# Replacements in an antibody Fv directed at a NUDIX domain-containing protein

An arginine on a loop of the target, a NUDIX domain-containing protein from Actinomycetes, lies against light-chain tyrosines of the starting antibody Fv. All structures and changes in binding described here are computed, and none has been checked by measurement.

Target sequence: MRERVAALIQRDGRLLMVRQRARGASGRHDGSLYRTPPGGEIEPGESAEQAVAREVMEEVGLTVTSTRYLTRIRHTGGTTTLFAVAVAVGEPVLGLDPDLVCDCPRLVGLEWVPAPDESAWLTDDAAARLKQPVLR

Starting design: VH: QVQLVQSGAEVKKPGSSVKVSCKASGGIFMFLSFSWVRQAPGQGLEWMGRIHINGGAPNYAQKFQGRVTITADESTSTAYMELSSLRSEDTAVYYCASQIEVPGGDDWGIDIWGQGTMVTVSS VL: DIQMTQSPSSLSASVGDRVTITCRASQGISSYLAWYQQKPGKAPKLLIYDASSLQTGVPSRFSGSGSGTDFTFTISSLQPEDIATYYCQQQYSSLYTFGGGTKVEIK

In silico complex, binder last:
Amino acid sequence: MRERVAALIQRDGRLLMVRQRARGASGRHDGSLYRTPPGGEIEPGESAEQAVAREVMEEVGLTVTSTRYLTRIRHTGGTTTLFAVAVAVGEPVLGLDPDLVCDCPRLVGLEWVPAPDESAWLTDDAAARLKQPVLR
Amino acid sequence: QVQLVQSGAEVKKPGSSVKVSCKASGGIFMFLSFSWVRQAPGQGLEWMGRIHINGGAPNYAQKFQGRVTITADESTSTAYMELSSLRSEDTAVYYCASQIEVPGGDDWGIDIWGQGTMVTVSS
Amino acid sequence: DIQMTQSPSSLSASVGDRVTITCRASQGISSYLAWYQQKPGKAPKLLIYDASSLQTGVPSRFSGSGSGTDFTFTISSLQPEDIATYYCQQQYSSLYTFGGGTKVEIK
Repeated sequence: MRERVAALIQRDGRLLMVRQRARGASGRHDGSLYRTPPGGEIEPGESAEQAVAREVMEEVGLTVTSTRYLTRIRHTGGTTTLFAVAVAVGEPVLGLDPDLVCDCPRLVGLEWVPAPDESAWLTDDAAARLKQPVLR
Repeated sequence: QVQLVQSGAEVKKPGSSVKVSCKASGGIFMFLSFSWVRQAPGQGLEWMGRIHINGGAPNYAQKFQGRVTITADESTSTAYMELSSLRSEDTAVYYCASQIEVPGGDDWGIDIWGQGTMVTVSS
Repeated sequence: DIQMTQSPSSLSASVGDRVTITCRASQGISSYLAWYQQKPGKAPKLLIYDASSLQTGVPSRFSGSGSGTDFTFTISSLQPEDIATYYCQQQYSSLYTFGGGTKVEIK
């Protein structure tokens, strides 16, 4: 059972994303580029809020000051709890991949991307209780 | 629960192009990737390519490189596959299929499938 | 591209029989392998991911095992509703490939 967290960190209508490189045919991280919010697995003994603060510090070097639950995303292999996350003043710094076994890092950059349309976030009954999307 | 609804069946002449749409609902579009998979009558599944919505250029299977174009439109939550220079061998059901991309995770199988779009290429 | 060789291409078995399907990759793919069921006229359905993990809602008579290059899919006790074609697929490479499929019939 895999439970994960993800952080939506917004500044000036943009979301902070971690740029990643998929595996290519060789099995090295030399395939296509894509982006996800910061996040990862909840460790034993952590709350979801503790996990999201740890992952934000590890991946993007920011101190979480508050969290707000948004929704739970069900996917193959488990669930991901999504938080709106406020952070202390500072610029993000790309963290290291602790599982890296080659000179082909999976995490390759940081990027502020435009926040998506609000309609893309609130399309099912479970999300209806999130009356005001925080993403601008 | 992400759902995928594809455009309707098409009949095409050799040498033309077809563009199949795949509208997503019930999820967070920017967290999706879309694969296109085809199946000729009586044949197996054939992966054509994939686009990450929040990513760069799509990946294409070598067989389709140069003939297939996969795109997406976030404003309409719709993915597209266009296949050009159609031949009778391209007669198949074309599926769009999706995965939810999670932070720090590898792919977990393709668990979200559209209903399929029959494309018939007849001379 | 990573080639997936699936065998047998078809099989026929009685209700209650144990059914075994194999899939072999042309190179090591760790555990990045999925199994799908496809019934006639329907889209494929994911049964097993990560070689051995059961997708939510899939009956426990379905199982998968293996890592590296050799993988096995098992139906412990075949039921009439299991008539379908089964496919393996590697997701180790960003260029996904399916096996050729195994058609499973009752009798």

Numbering is sequential along each chain, and binder residues are marked heavy or light. The arginine is target Arg23. Elsewhere, CDR-H1 covers a hydrophobic patch, CDR-H2 forms backbone hydrogen bonds with target Leu33 and Arg35, and CDR-H3 reaches target Arg4, His75 and Thr76.

## Heavy Ala57Pro and Pro103Leu

Heavy Ala57 has no stable contact, while heavy Pro103 forms a backbone hydrogen bond to target Arg4 and rests on target Ala6, Pro38 and Gly39. Set against the starting design, the mutant shows superior predicted binding.

Heavy Leu103 lies against target Arg4, Gly39 and Gly40, and heavy Pro57 stays clear. The flexible leucine may fit this surface better, although neither replacement is tested alone. This mutant becomes the current lead.

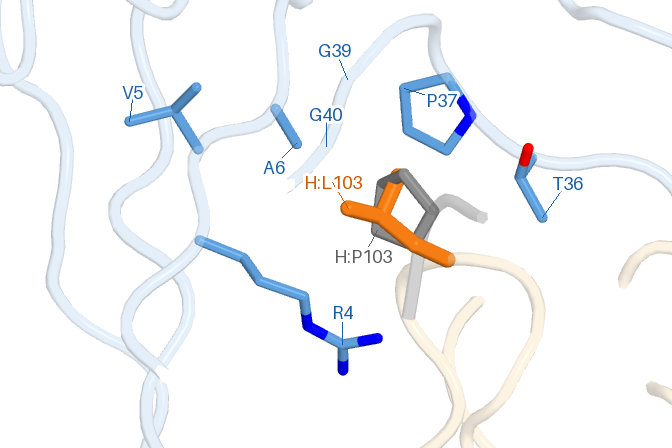
Heavy Pro103Leu near target Arg4, Gly39 and Gly40, with the old side chain gray, the new one orange and target residues blue. The close-ups each come from a single predicted structure, whose polar contacts are dashed; the discussion ignores those that don't recur across predictions.

## Heavy Gly55Phe, Ile100Val and Leu103Asp

Heavy Gly55 skims target Leu33 to Arg35, heavy Ile100 contacts target His75, and heavy Leu103 meets target Arg4. With these replacements, binding is predicted to weaken sharply.

Heavy Phe55 contacts target Tyr34, heavy Val100 retains His75, and heavy Asp103 forms a salt bridge with Arg4. However, the pose shifts and the backbone bond from heavy Gly56 to target Leu33 disappears, suggesting that phenylalanine may crowd the strand.

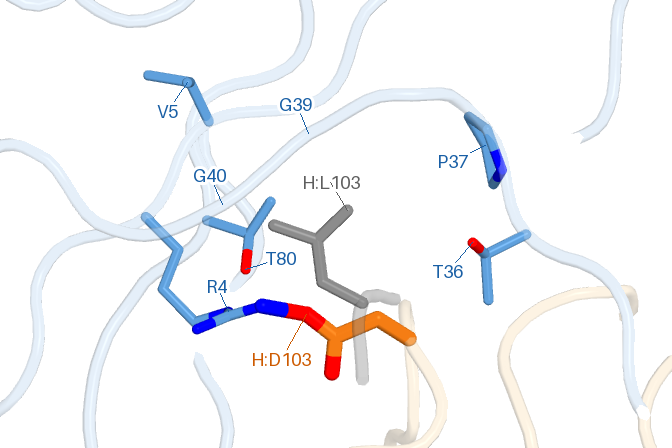
Heavy Leu103Asp near target Arg4, Gly39 and Gly40.

## Heavy Ile110Leu with light Leu95Pro and Tyr96Trp

None of the original residues touches the target consistently. The prediction is neither gain nor loss, and the current lead stands.

The new side chains also stay off the target. Target Arg23 loses its backbone bond with light Ser94 but gains a hydrogen bond with light Tyr32, changes that may offset each other.

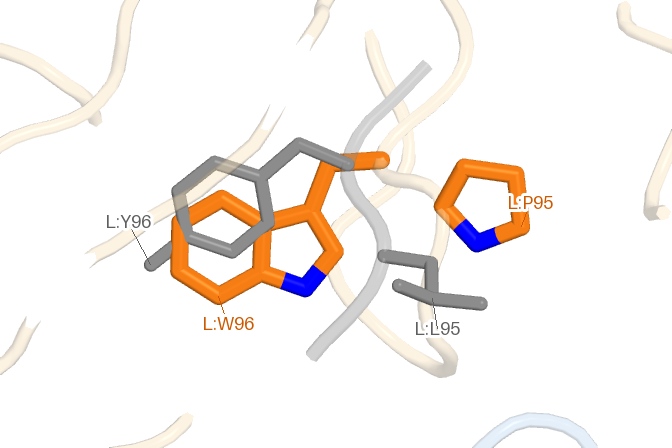
Light Leu95Pro and Tyr96Trp, with no target residue near enough to draw.

## Heavy Pro57Ala and Val102Ile

Heavy Pro57 makes no lasting contact, and heavy Val102 sits against target Ile73 and Thr80. Modelled engagement of the target persists essentially unchanged, so neither replacement is kept.

Heavy Ile102 has the same partners, suggesting room for a slightly larger hydrophobic side chain. Heavy Ala57 remains out of contact, and its uneventful return hints that heavy Leu103 accounts for the earlier gain.

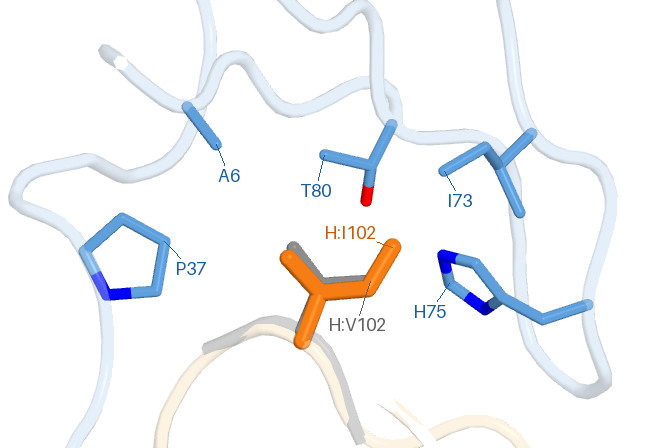
Heavy Val102Ile beside target Ile73, His75 and Thr80.

## Heavy Gly55Ala, Ile100Asp and Gly105Val

Heavy Gly55 grazes the strand around target Tyr34, heavy Ile100 contacts target His75, and heavy Gly105 makes a backbone hydrogen bond to target Arg2. Relative to the current lead, predicted binding deteriorates.

Heavy Ala55 meets Tyr34, which loses heavy His52, while heavy Asp100 lies on target Ile73 and heavy Val105 loses contact. A carboxylate against a hydrophobic side chain is probably unfavorable, though either glycine replacement could contribute.

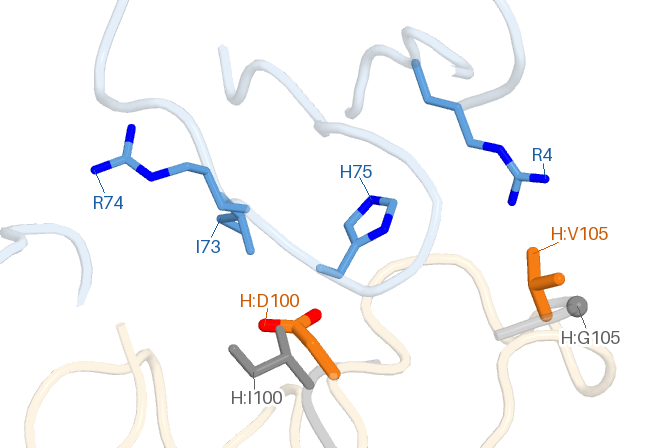
Heavy Ile100Asp and Gly105Val with target Arg4, Ile73 and His75.

## Heavy Ile53Val with light Leu95Pro and Tyr96Trp

The light-chain pair returns with a replacement at heavy Ile53 in CDR-H2, all at positions without regular target contact. Carrying these, the Fv is predicted to be a stronger binder than the current lead, and takes its place.

No new side chain reaches the target, and light Ser94 again loses its backbone bond to target Arg23, so the contacts do not explain the gain. Because the pair gives no benefit alongside heavy Ile110Leu, heavy Val53 may help, perhaps through loop shape.

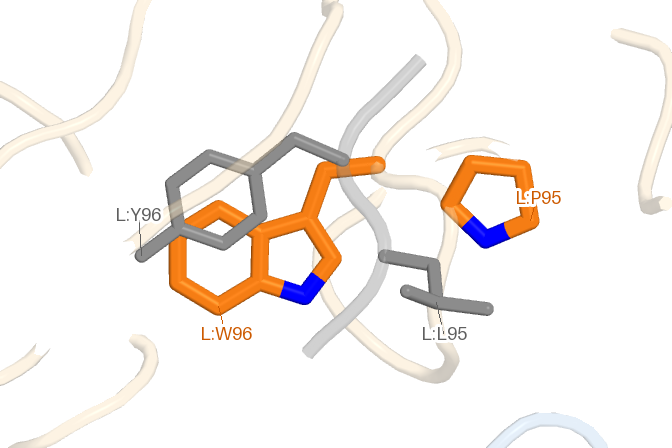
Light Leu95Pro and Tyr96Trp, too far from the target for any of its residues to appear.

## Heavy Gly105Tyr and Asp106Ser

Heavy Gly105 now brushes target Arg106, and heavy Asp106 has no regular partner. Compared with the current lead, the mutant is inferior in computed binding.

Heavy Tyr105 only grazes target Arg4, and heavy Ser106 stays unengaged. Light Gln91 and Tyr92 lose the backbone hydrogen bonds they make to target Arg23 in the current lead, suggesting that changes in CDR-H3 can unsettle the neighboring light chain.

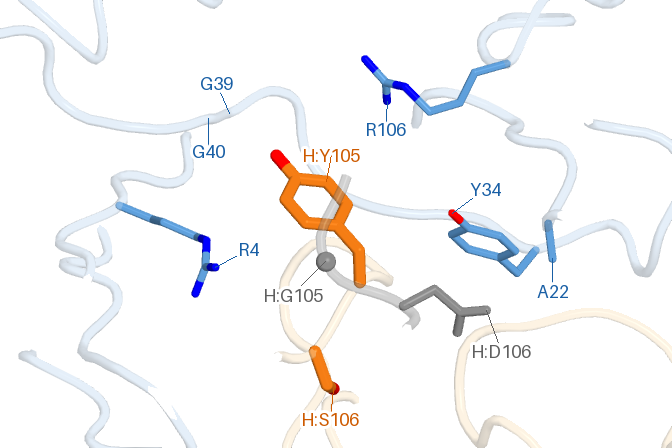
Heavy Gly105Tyr and Asp106Ser near target Arg4, Tyr34 and Arg106.

## Heavy Gly27Ile and Asp107Gln

Heavy Gly27 is out of contact, whereas heavy Asp107 forms a salt bridge with target Arg23. If both replacements are introduced, binding is expected to weaken.

Neither new residue holds the target, and the light-chain backbone bonds to Arg23 vanish along with the salt bridge. The negative charge plausibly positions the arginine, although an effect of heavy Ile27 cannot be excluded.

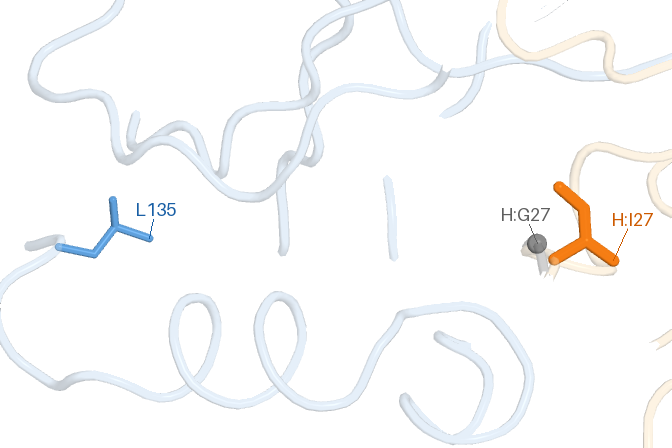
Heavy Gly27Ile with target Leu135.

## Heavy Gly26Ser and Asn54Phe with light Tyr49Gln

Heavy Gly26 has no partner, heavy Asn54 pairs backbones with target Arg35, and light Tyr49 covers target Thr76 and Gly77. The mutant is dropped, as its predicted binding is far worse.

Heavy Phe54 keeps the backbone bond and adds target Met17 and Val113, while heavy Ser26 remains free. Light Gln49 merely brushes target Arg2 and Gly77, and heavy Phe31 leaves target Ile73. These losses of aromatic packing may outweigh the additions.

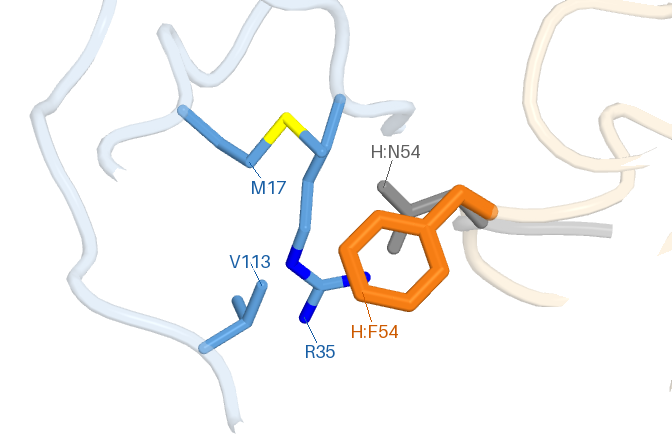
Heavy Asn54Phe among target Met17, Arg35 and Val113.

## Heavy Met30Phe, Val102Thr and Asp106Pro

Heavy Met30 rests on target Met17 and Pro116, heavy Val102 contacts target Thr80, and heavy Asp106 is unengaged. Modelled engagement wanes greatly in this mutant.

Heavy Phe30 adds target Leu15, heavy Thr102 trades its packing for a hydrogen bond to target Arg4, and heavy Pro106 skims target Arg2. The light-chain backbone bonds to target Arg23 are lost, possibly because proline or the polar threonine reshapes CDR-H3.

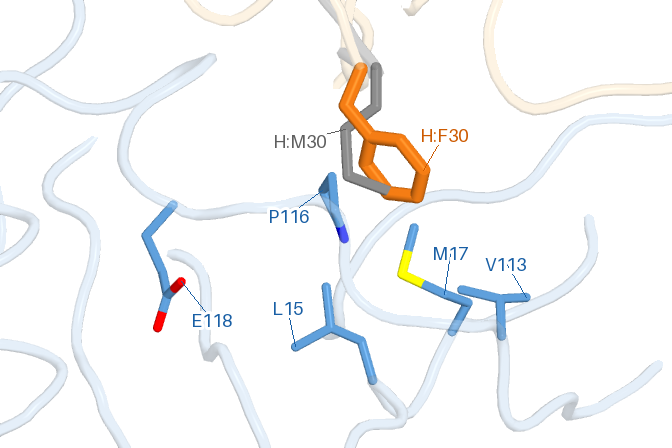
Heavy Met30Phe beside target Leu15, Met17 and Pro116.

## Heavy Phe31Thr, Asn54Tyr and Gly105Tyr

Heavy Phe31 sits among target Pro37, Ile73 and Leu82, heavy Asn54 pairs with target Arg35, and heavy Gly105 grazes target Arg106. Computed binding deteriorates relative to the current lead.

The pose shifts. Heavy Thr31 meets target Trp121, heavy Tyr54 spreads over target Met17, Val113, Pro116 and Trp121, and heavy Tyr105 makes only glancing contacts. Threonine is probably too small and polar to replace the phenyl ring, and the backbone bond to target Leu33 is also lost.

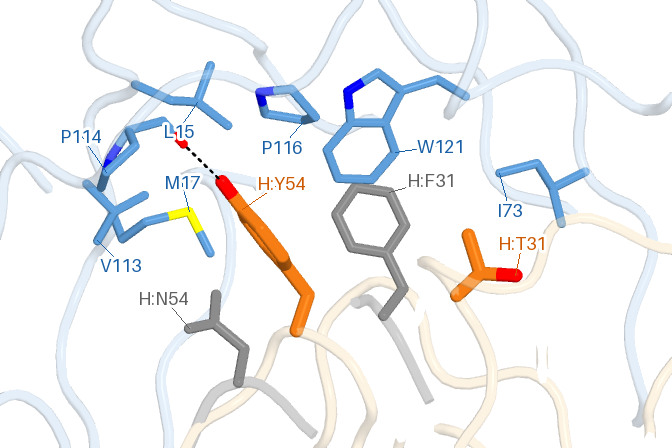
Heavy Asn54Tyr and Phe31Thr with target Met17, Ile73, Pro116 and Trp121.

## Light Ser93Thr and Ser94Asn

Light Ser93 contacts target Ala25, and light Ser94 lightly touches target Arg23 to Ala25. With both replacements, the Fv is predicted to bind much like the current lead, which is retained.

The new residues reproduce the old contacts, suggesting that this edge of the interface tolerates small polar side chains.

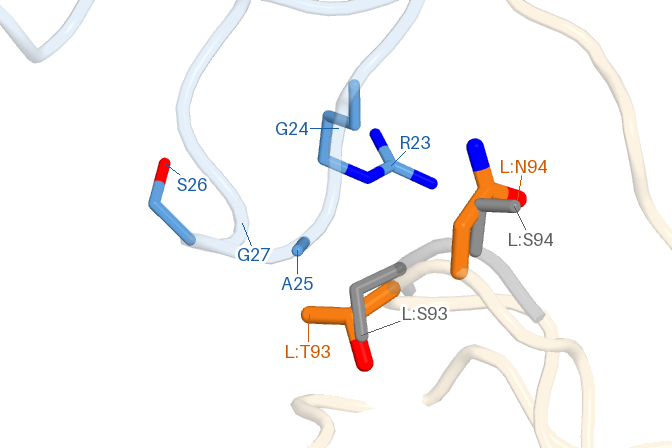
Light Ser93Thr and Ser94Asn along the target loop from Arg23 to Gly27.

## Heavy Gly55Val and Gly109Pro

Heavy Gly55 skims target Leu33 to Arg35, and heavy Gly109 brushes target Thr76. Set against the current lead, the mutant is far inferior in predicted binding.

Heavy Val55 presses on target Tyr34 and Arg35, and heavy Pro109 on Thr76. Heavy Asn54 loses its backbone pairing, and heavy His52 leaves Tyr34, as it does with phenylalanine or alanine at heavy position 55. A side chain here probably obstructs CDR-H2, though none is tested alone.

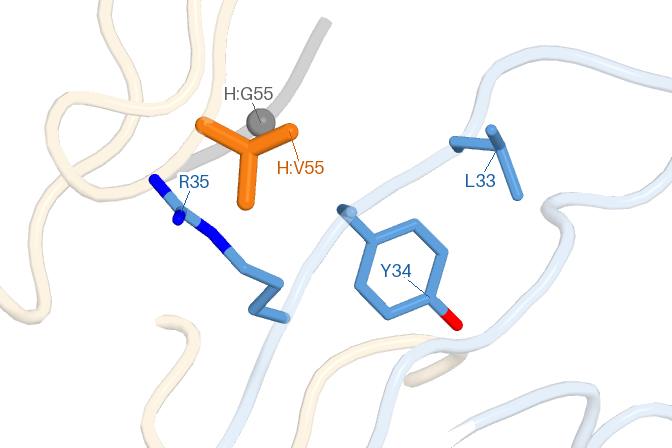
Heavy Gly55Val against target Leu33, Tyr34 and Arg35.

## Heavy Gly27Tyr with light Gln55Leu

Heavy Gly27 lacks a stable contact, and light Gln55 grazes target Thr76 and Gly77. Introducing these replacements is expected to weaken binding greatly.

Heavy Tyr27 reaches target Ile73, and light Leu55 rests on Thr76. Heavy Phe31 moves from target Ile73 and Leu82 to target Leu8 and Met17, so the tyrosine may displace it from a better site.

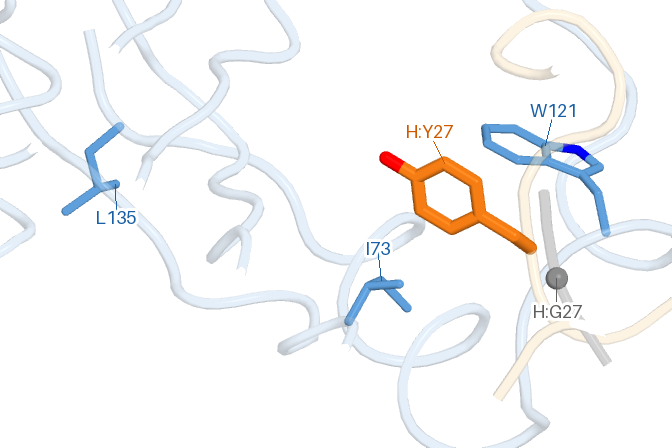
Heavy Gly27Tyr near target Ile73, Trp121 and Leu135.

## Heavy Gly26Ile with light Ser93Arg

Heavy Gly26 is clear of the target, while light Ser93 touches target Ala25. The mutant is predicted to bind worse and is set aside.

Heavy Ile26 skims target Thr123 and Asp124. Light Arg93 contacts target Ala25 and Ser26 and hydrogen bonds to the Ala25 backbone. These added contacts leave the decline unexplained.

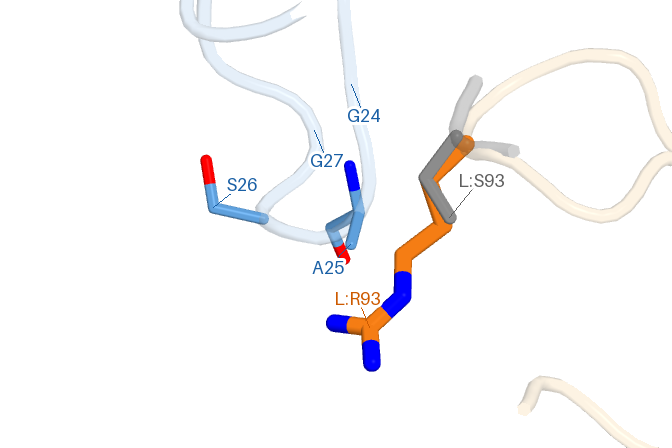
Light Ser93Arg beside target Ala25 and Ser26.

## Heavy Phe29His and Asn54Tyr

Heavy Phe29 has no regular target contact, whereas heavy Asn54 lies against target Arg35 and bonds to its backbone. Predicted engagement falls steeply.

The mutant cannot be placed reliably on the target, so its contacts are unknown. Heavy Phe29 may support CDR-H1 from within, and the result agrees with the other mutants bearing an aromatic residue at heavy position 54.

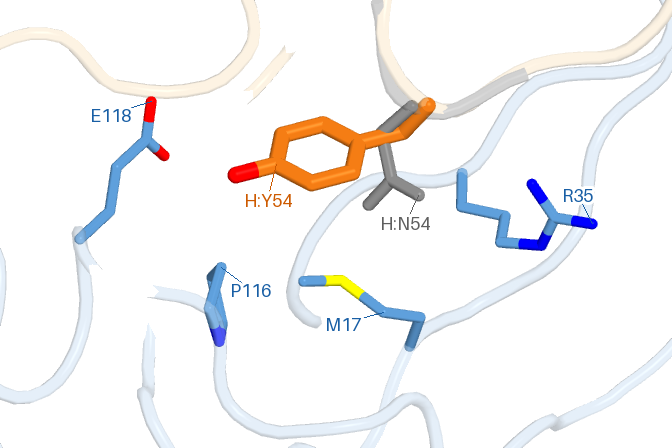
Heavy Asn54Tyr, overlaid on the pose of the current lead, near target Met17, Arg35 and Pro116.

## Heavy Val102Ile, Leu103Asp and Asp106Ser

Heavy Val102 contacts target Thr80, heavy Leu103 now loosely touches target Arg4, Gln20 and Thr36 to Gly39, and heavy Asp106 is free. Relative to the current lead, modelled binding declines.

Heavy Ile102 adds target Ala6 and Pro37, heavy Asp103 forms a salt bridge with Arg4, and heavy Ser106 brushes target Tyr34. Heavy Phe31 loses target Ile73 and Leu82. As before, the salt bridge may not repay the cost of removing water from aspartate, although the accompanying replacements could be responsible.

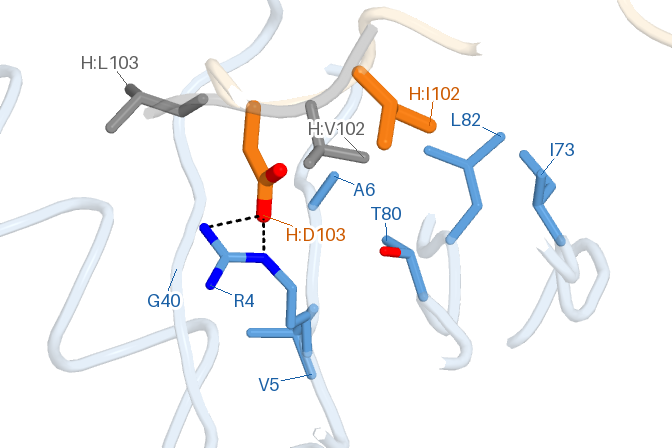
Heavy Leu103Asp and Val102Ile with target Arg4, Ala6 and Thr80.

## The final design and what the target favors

The best design carries heavy Ile53Val, Ala57Pro and Pro103Leu with light Leu95Pro and Tyr96Trp. Its interface is modelled with confidence, and its predicted binding is far better than that of the starting design.

Final sequence: VH: QVQLVQSGAEVKKPGSSVKVSCKASGGIFMFLSFSWVRQAPGQGLEWMGRIHVNGGPPNYAQKFQGRVTITADESTSTAYMELSSLRSEDTAVYYCASQIEVLGGDDWGIDIWGQGTMVTVSS VL: DIQMTQSPSSLSASVGDRVTITCRASQGISSYLAWYQQKPGKAPKLLIYDASSLQTGVPSRFSGSGSGTDFTFTISSLQPEDIATYYCQQQYSSPWTFGGGTKVEIK

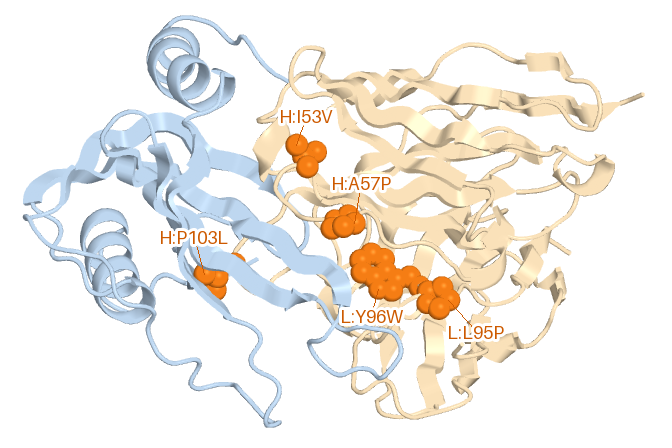
The final complex, with the target pale blue, the binder pale orange and side chains that differ from the start as orange spheres.

The predictions favor hydrophobic side chains on the target's nonpolar surface: heavy Phe31 against target Pro37, Ile73 and Leu82, heavy Met30 against target Met17 and Pro116, and heavy Ile28 and Ile100 around Ile73. Valine or isoleucine suits heavy position 102, and leucine suits 103. Along target Leu33 to Arg35, they favor a compact CDR-H2, with heavy Asn54 and Gly56 supplying backbone bonds, Gly55 leaving room and His52 meeting target Tyr34.

Target Arg23 appears best served by acidic heavy Asp107, aromatic light Tyr32 and backbone bonds from light Gln91 and Tyr92. Target Thr76 takes a hydrogen bond with heavy Asp111 and aromatic packing from light Tyr49.

Because the replacements come in groups, individual preferences remain inferences. The predictions weigh against side chains at heavy 55, aromatics at heavy 54, aspartate at heavy 100 or 103, and bulk at heavy glycines 26, 27 and 105. Above all, they favor preserving the strand pairing, the seat of heavy Phe31 and the network around target Arg23 over adding contacts at their expense.